Student: A helical surface lined with greasy side chains and aromatic rings, but edged with charged and polar ones, is awkward to grip. A binder has to cover the grease without stranding charges or hydrogen-bonding groups. That is the problem posed by this site on the protein FAM136A, and the starting point is a 65-residue minibinder whose two helices lie against it.
Target, FAM136A: MSNATMEATQMKVKLAVDEMIDELDKKYLRDMQKNMFLCSARCCDNKSSTRDSVESCVEKCNDGMKKAQMHLEKELGGLQDQLSRCAMTCYDKLVQQFGPDVNKYSEHQVDFVFLEAFEF
Starting binder: NKAEKIPAAIDILAEGILQQAQVIIHGYFNRMMGLADEDEEEEVEEELEEIQEETVEEVQEVLNA

Computed backbone of the complex, before any changes:
């Protein structure tokens, strides 16, 4: 597998991930961000509250966005690791499992390679 | 020549992995938003299986063409 082929695959992955993040923003994250700001604004309404109480209130308002960010970082990191390995590993496994005679690749043989790309 | 087909097969496999990741991540957000129930979790599993089947078929077609 040439270095140019790996770089082309990595670029394709990067563009696809960027598009996915934009879709997640429009569908989920932007509404969560809006609600986080509205929640924080309500924390500031009670002038009898202490400064520490307001800060705690705001921190609770941020909890949903914080959890979403952590989950997204985890899933994207795992995805990028899997795809970086697949450019070489999937090629080697196809050749190792089935030899150079690809006429007769069965659905089960291809399925095996696909599952291993997901399983680490 | 069969060696030329392997890079195309790798691109198809990578695309399938990306599609499954999209389904998994969207499923997480649906669950977190309180929009997912048991039926929607089964739909996620079915979609992941469908992506796997379609990916395998497309790779098989490329390698066997």
């Amino acid at each position: 597998m040439s270095n140019a082929t790996m770089e082309a695959t990595q670029m394709k992955v990067k563009l696809a991930v960027d598009e996915m993040i934009d879709e997640l923003d429009k569908k989920y994250l932007r509404d969560m961000q809006k609600n986080m700001f509205l929640c924080s604004a309500r924390c500031c309404d009670n002038k009898s509250s202490t400064r520490d109480s307001v800060e705690s209130c705001v921190e609770k308002c941020n909890d949903g966005m914080k959890k979403a960010q952590m989950h997204l970082e985890k899933e994207l990191g795992g995805l990028q690791d899997q795809l970086s390995r697949c450019a070489m590993t999937c090629y080697d496994k196809l050749v190792q499992q089935f030899g150079p005679d690809v006429n007769k690749y069965s659905e089960h043989q291809v399925d095996f390679v696909f599952l291993e790309a997901f399983e680490f | 020549n069969k060696a030329e087909k392997i890079p195309a097969a790798i691109d198809i496999l990578a695309e399938g992995i990306l599609q499954q990741a999209q389904v998994i991540i969207h499923g997480y957000f649906n669950r977190m938003m309180g929009l997912a129930d048991e039926d929607e979790e089964e739909e996620v599993e079915e979609e992941l299986e469908e992506i796997q089947e379609e990916t395998v078929e497309e790779v098989q077609e490329v390698l066997n063409a």

Tutor: Keep in mind that every structure and every verdict on binding here is a computer prediction, not a laboratory measurement. Each round makes its changes to the reference, the best design so far.

Student: In helix 1, how would isoleucine 6 to proline together with phenylalanine 29 to glutamine change the interaction with the target?

Tutor: The prediction is that they would weaken it, so the starting design stays the reference. The binder's Ile6 lies against the target's Tyr91, and its Phe29 sits among the target's Leu24, Tyr28, Leu29, Met32 and Ala68. The variant has no reliable modelled pose, so there are no new contacts to read. A likely factor is glutamine's polarity in such a greasy pocket, though the pair can't be separated.

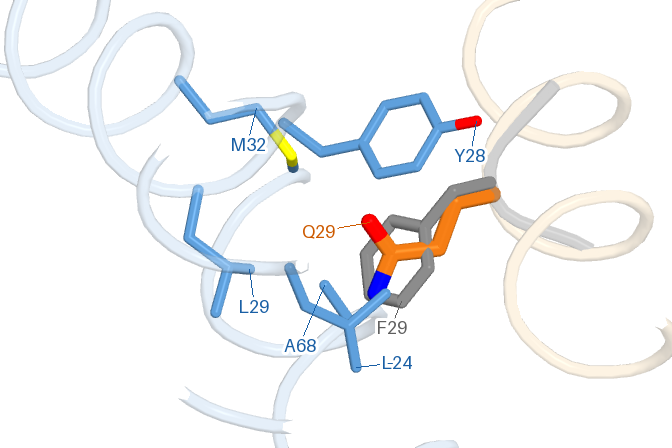
Phenylalanine 29 to glutamine, old side chain gray and new one orange, laid onto the earlier pose beside the target's Leu24, Tyr28, Leu29, Met32 and Ala68 in blue. The close-ups each come from a single predicted structure, whose polar contacts are dashed; the text follows the consensus of the predictions, so the two can differ.

Student: If you tried isoleucine 10 to tyrosine in helix 1 and glutamine 60 to phenylalanine in helix 2, what outcome for binding would you anticipate?

Tutor: A predicted improvement, and this becomes the reference. Residue 10 trades the target's Met1, Cys90 and Tyr91 for Thr9 and Ala87. Residue 60 gives up a hydrogen bond to the backbone of the target's Tyr105 but now rests on Ser106, Glu107 and Val110. Perhaps the larger aromatic rings cover more surface; which change matters more is unknown.

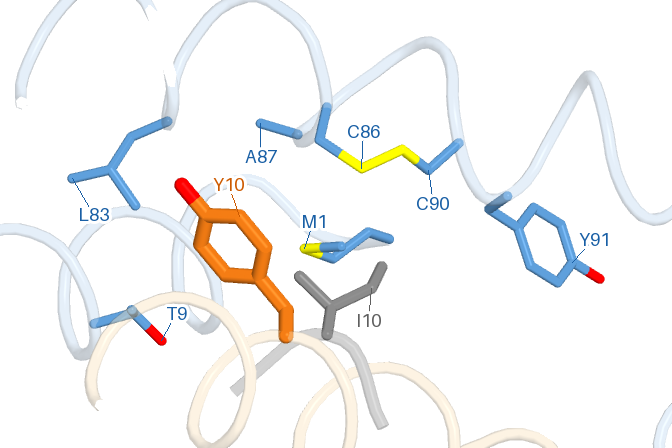
Isoleucine 10 to tyrosine, with the target's Met1, Thr9, Leu83, Cys86, Ala87, Cys90 and Tyr91.

Student: True or false: glutamine 20 to valine with isoleucine 24 to aspartate, both in helix 1, makes the binder a weaker binder of the target.

Tutor: True, much weaker by prediction, so the reference stands. Before, the binder's Gln20 touches the target's Phe118 and its Ile24 touches Glu75. Afterwards no pose can be trusted. Aspartate would bring a negative charge towards the negative Glu75, a plausible source of trouble, but valine 20 came along too.

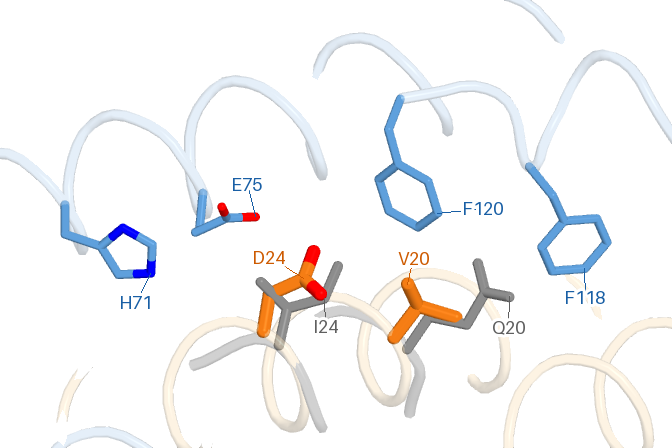
Glutamine 20 to valine and isoleucine 24 to aspartate, laid onto the earlier pose near the target's His71, Glu75, Phe118 and Phe120.

Student: How do tyrosine 28 to leucine, in helix 1, and leucine 63 to glutamine, near the end of helix 2, alter the way the binder recognises the target?

Tutor: Recognition worsens greatly in the prediction, and the reference is kept. The binder's Tyr28 hydrogen-bonds to the backbone of the target's Lys67 and lies on Ala68 and His71. In a changed pose, Leu28 sits on Met20, Glu75, Leu76 and Leu79 instead. Residue 63 goes from light contact around the target's Val110 and Phe114 to none that lasts. One likely cost is that leucine's side chain cannot hydrogen-bond.

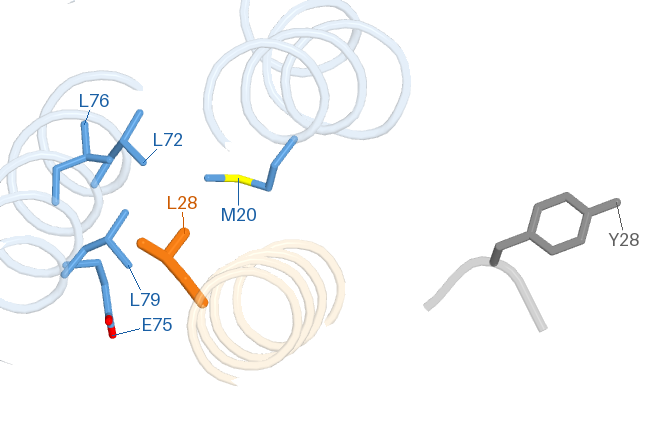
Tyrosine 28 to leucine, with the old binder laid onto the new pose, near the target's Met20, Leu72, Glu75, Leu76 and Leu79.

Student: How would asparagine 30 to tryptophan, in helix 1, and leucine 63 to methionine, in helix 2, change the interaction with the target?

Tutor: They likely wouldn't change it, so the reference is unaltered. Asn30's hydrogen bond to the target's Tyr28 is lost, and Trp30 only grazes that residue. Met63 settles on the target's Tyr105, while the binder's Lys2 gains hydrogen bonds to Tyr105 and to the backbone of Val102. The gains may simply offset the loss.

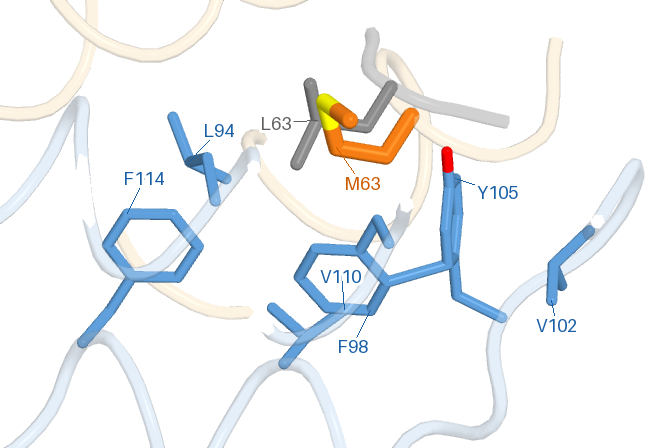
Leucine 63 to methionine, with the target's Leu94, Phe98, Val102, Tyr105, Val110 and Phe114.

Student: If you tried alanine 14 to glutamate and histidine 26 to arginine, both in helix 1, what outcome for binding would you anticipate?

Tutor: A predicted decline; the reference holds. Ala14 had only brushed the target's Thr9, Val13 and Leu83. Glu14 rests on Leu83 and hydrogen-bonds to Ser84, yet the whole pose differs. His26 had sat against the target's Leu24 and Tyr28, whereas Arg26 merely skims Gln69 and Glu73. Glutamate is bulky and charged where alanine was small and neutral, which may be part of the cost.

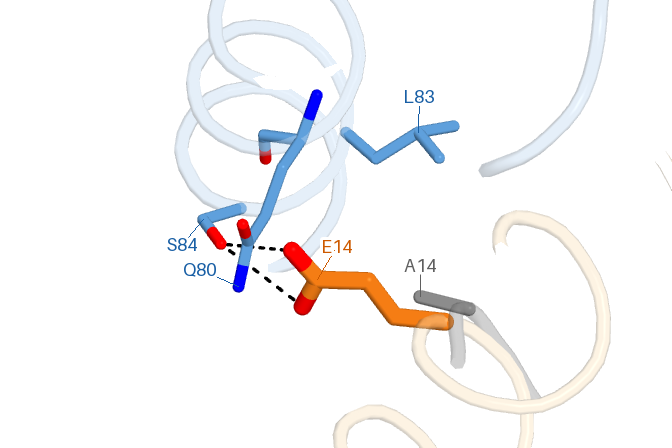
Alanine 14 to glutamate, with the old binder laid onto the new pose, near the target's Gln80, Leu83 and Ser84.

Student: True or false: isoleucine 24 to phenylalanine in helix 1, with glutamine 52 to proline in helix 2, makes the binder a weaker binder of the target.

Tutor: True, it is expected to become far weaker, and the reference remains. Ile24 touches the target's Glu75, and Gln52 lies on Leu115 and Phe118. The variant yields no dependable pose. Proline commonly disrupts helices, so it is a reasonable suspect, but phenylalanine 24 is not cleared.

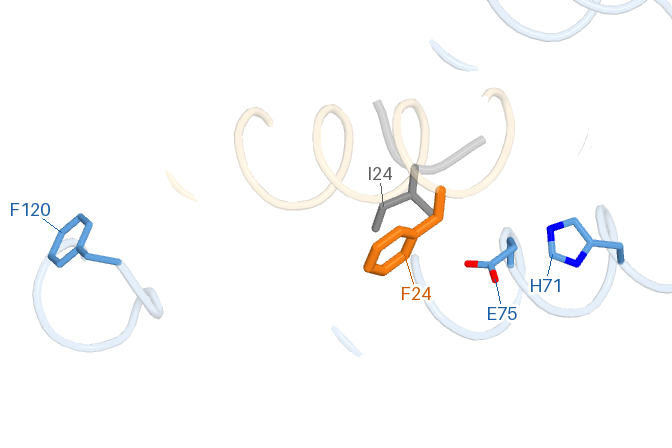
Isoleucine 24 to phenylalanine, with the target's His71, Glu75 and Phe120.

Student: How do isoleucine 17 to leucine, in helix 1, and valine 56 to methionine, in helix 2, alter the way the binder recognises the target?

Tutor: Recognition improves in the prediction, and the pair enters the reference. Leu17 keeps the target's Gln82 and Phe118, drops Leu79 and Leu83, and picks up Ala117. Met56 keeps Val110, Asp111 and Phe114 and adds Leu115 and Phe118. The binder's Tyr10 also gains a hydrogen bond to the target's Gln10. Methionine's longer greasy chain may help, though the shares can't be split.

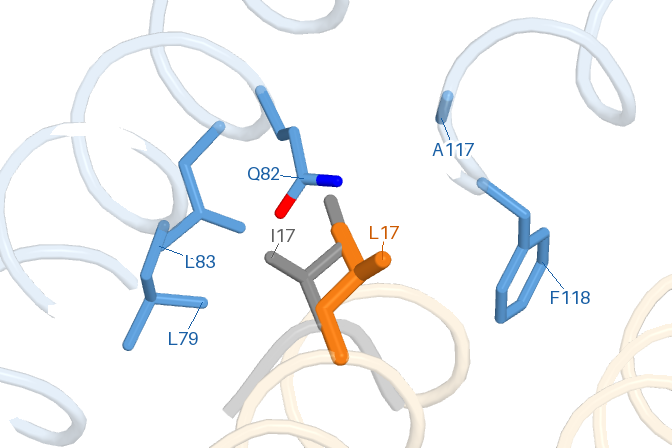
Isoleucine 17 to leucine, with the target's Leu79, Gln82, Leu83, Ala117 and Phe118.

Student: How would leucine 18 to tyrosine and histidine 26 to isoleucine, both in helix 1, change the interaction with the target?

Tutor: They would strengthen it, according to the prediction, and both join the reference. Leu18 touched only the target's Ala16. Tyr18 still does, adds Val17, and hydrogen-bonds to Ala16's backbone. Residue 26 has only slight contact before and after, near the target's Tyr28. Tyrosine offers both a ring and a polar hydroxyl, which probably suits this spot, though isoleucine 26 may contribute.

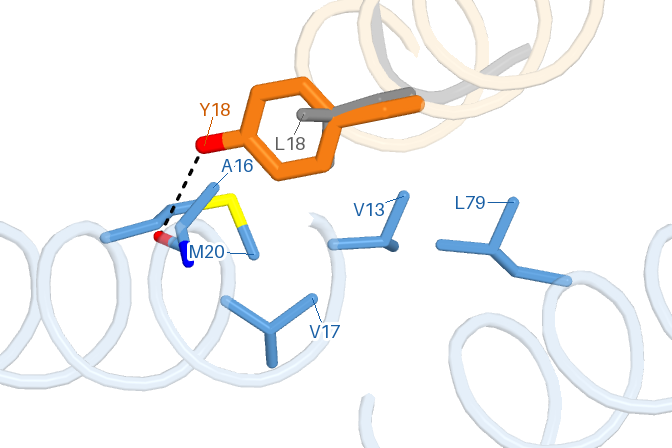
Leucine 18 to tyrosine, with the target's Val13, Ala16, Val17, Met20 and Leu79.

Student: If you tried alanine 14 to phenylalanine and isoleucine 26 to valine, in helix 1 again, what outcome for binding would you anticipate?

Tutor: A steep predicted decline, so the reference stays put. Phe14 actually gains contact with the target's Val13, Ala16 and Leu83, and Val26 still just grazes Tyr28. Elsewhere, though, the binder's Tyr10 loses the target's Met6 and its hydrogen bond to Gln10, and Ile6 loses Leu94. A ring this much larger than alanine may crowd its neighbours, but the contacts don't fully explain so large a drop.

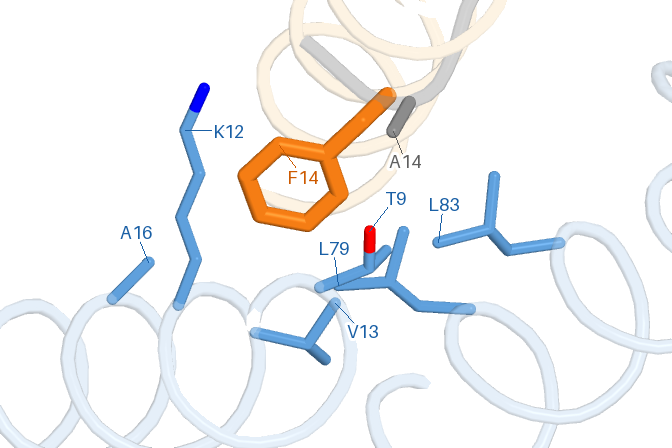
Alanine 14 to phenylalanine, with the target's Thr9, Lys12, Val13, Ala16, Leu79 and Leu83.

Student: True or false: phenylalanine 29 to leucine with asparagine 30 to aspartate, side by side in helix 1, makes the binder a weaker binder of the target.

Tutor: False; its predicted binding barely shifts, and the reference is retained. Leu29 keeps the target's Tyr28 and Leu72 but loses Leu24, Leu29, Met32 and Ala68. Asp30 preserves the hydrogen bond to the target's Tyr28. Leucine is still greasy, which may be why the loss is tolerated.

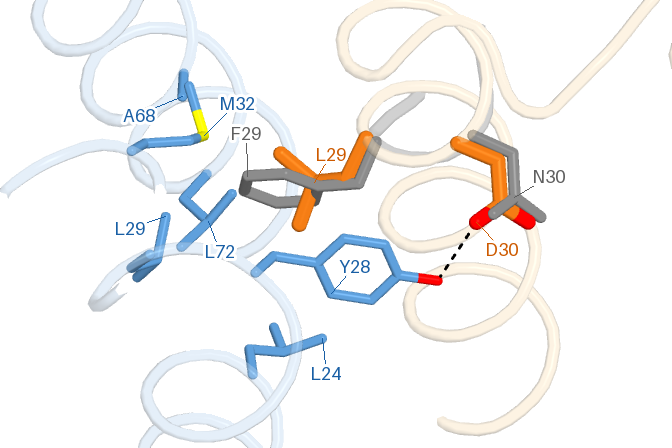
Phenylalanine 29 to leucine and asparagine 30 to aspartate, with the target's Leu24, Tyr28, Leu29, Met32, Ala68 and Leu72.

Student: How do tyrosine 18 to phenylalanine and phenylalanine 29 to valine, both in helix 1, alter the way the binder recognises the target?

Tutor: Recognition worsens sharply in the prediction; the reference is untouched. Tyr18 has its hydrogen bond to the backbone of the target's Ala16, and Phe29 fills the pocket around the target's Tyr28 and Met32. No trustworthy pose survives the changes. Phenylalanine lacks the hydroxyl for that bond, and valine is smaller than phenylalanine; either could matter.

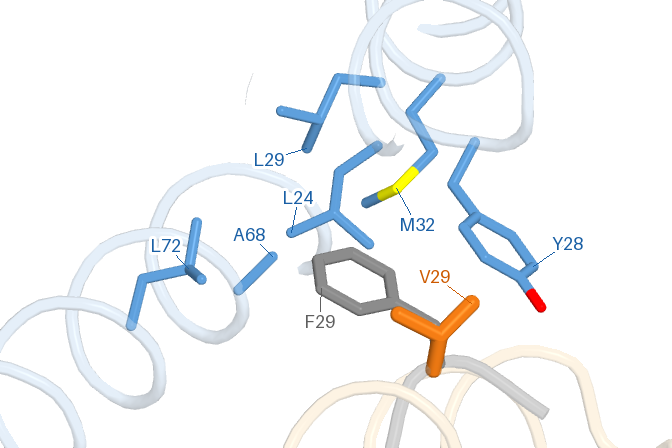
Phenylalanine 29 to valine, laid onto the earlier pose, near the target's Leu24, Tyr28, Leu29, Met32, Ala68 and Leu72.

Student: How would tyrosine 10 to leucine, in helix 1, and valine 59 to phenylalanine, in helix 2, change the interaction with the target?

Tutor: They would weaken it, the prediction says, and the reference is kept. Tyr10 touches the target's Met6, Thr9, Cys86 and Ala87, with hydrogen bonds to Gln10 and to the backbone of Leu83. Leu10 only skims Cys86, Cys90 and Tyr91. Phe59 keeps Phe114 and adds Val110 and Val113, apparently not enough to compensate. Losing tyrosine's hydrogen bonds is the likelier cost.

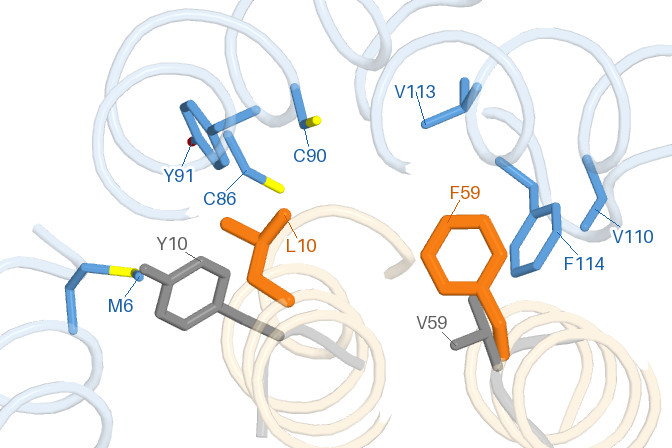
Tyrosine 10 to leucine and valine 59 to phenylalanine, with the target's Met6, Cys86, Cys90, Tyr91, Val110, Val113 and Phe114.

Student: If you tried alanine 14 to leucine and phenylalanine 29 to tyrosine, both in helix 1, what outcome for binding would you anticipate?

Tutor: A severe decline, by prediction, leaving the reference in place. The pose changes: Leu14 lands on the target's Thr5 and Met6, and Tyr29 on Met20, Glu23 and Leu24, away from most of Phe29's old pocket. Leucine's extra bulk at 14 may be to blame, or tyrosine's added polarity at 29; the pair doesn't say.

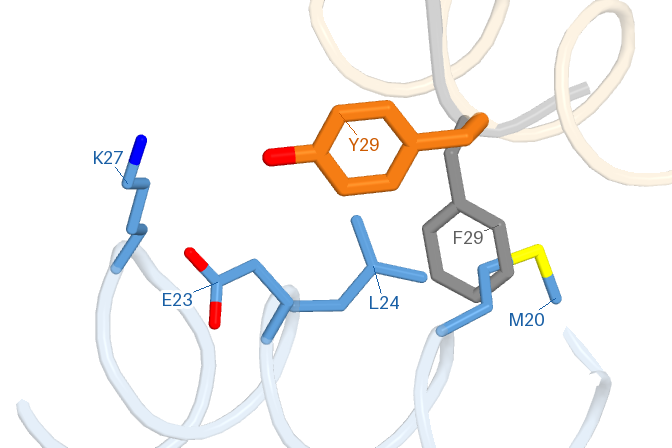
Phenylalanine 29 to tyrosine, with the old binder laid onto the new pose, near the target's Met20, Glu23, Leu24 and Lys27.

Student: True or false: valine 59 to threonine with phenylalanine 60 to aspartate, in helix 2, makes the binder a weaker binder of the target.

Tutor: True, it is predicted to become much weaker, and the reference stands. Val59 had rested on the target's Phe114, and Phe60 on Ser106, Glu107 and Val110. In a shifted pose neither new residue keeps a steady contact. Aspartate swaps a greasy ring for a negative charge in a place near Glu107, which probably hurts.

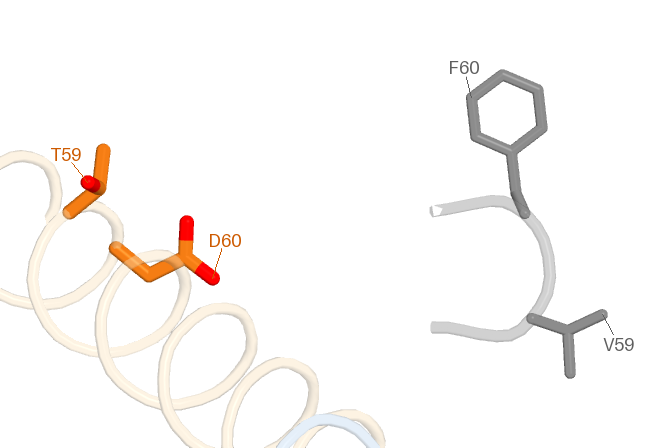
Valine 59 to threonine and phenylalanine 60 to aspartate, with the old binder laid onto the new pose and no target residue close enough to be drawn.

Student: How do tyrosine 28 to phenylalanine and asparagine 30 to alanine, in helix 1, alter the way the binder recognises the target?

Tutor: Recognition worsens drastically in the prediction, so the reference is unchanged. Tyr28 bonds to the backbone of the target's Lys67, and Asn30 to the target's Tyr28. Neither replacement side chain can hydrogen-bond, and no reliable pose results. Tryptophan 30 also lost the Asn30 bond without a net penalty, albeit beside methionine 63, so suspicion leans towards residue 28.

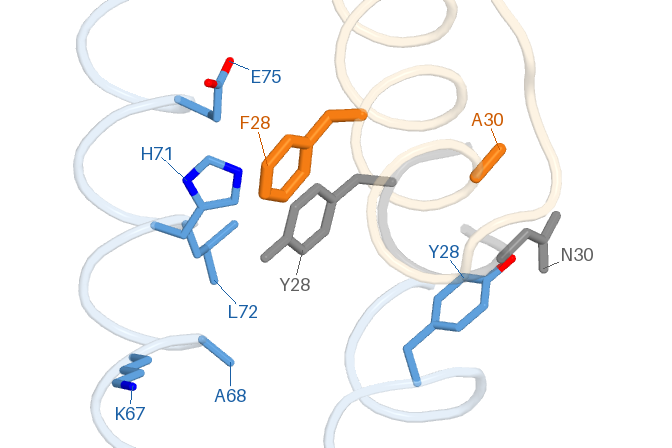
Tyrosine 28 to phenylalanine and asparagine 30 to alanine, with the target's Tyr28, Lys67, Ala68, His71, Leu72 and Glu75.

Student: So which design finishes as the best?

Tutor: The reference carrying Tyr10, Leu17, Tyr18, Ile26, Met56 and Phe60, predicted to bind far better than the starting binder.
Final binder: NKAEKIPAAYDILAEGLYQQAQVIIIGYFNRMMGLADEDEEEEVEEELEEIQEETMEEVFEVLNA

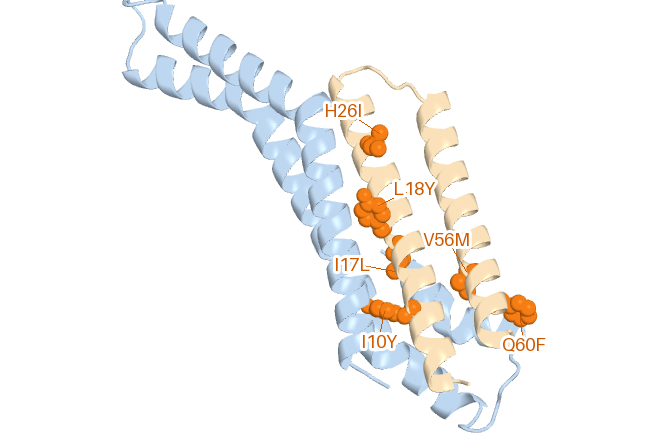
The whole final complex, target pale blue and binder pale orange, with the side chains that differ from the start as orange spheres.

Student: What, then, does this target want from a binder?

Tutor: The predictions favor a greasy helical face with tyrosines where a ring and a hydrogen bond are both useful. In helix 1, that means tyrosine at 10, 18 and 28: every replacement tried for these tyrosines came in a losing pair. Position 29 wants a greasy side chain. Phenylalanine serves well and leucine seems tolerated, while glutamine, valine and tyrosine all appeared in losing pairs. Position 14 seems to want something small, since glutamate, phenylalanine and leucine each accompanied a decline. Leucine at 17 belongs to a winning pair.

In helix 2, methionine at 56 and phenylalanine at 60 suit the greasy patch around the target's Val110, and valine at 59 has yet to be bettered. Position 63 accepts leucine or methionine.

What to avoid is negative charge near the target's Glu75 or Glu107, and probably proline within the helices. Position 30 looks more forgiving. Because all these changes came in pairs, treat each single-residue lesson as a good hypothesis, not a settled fact.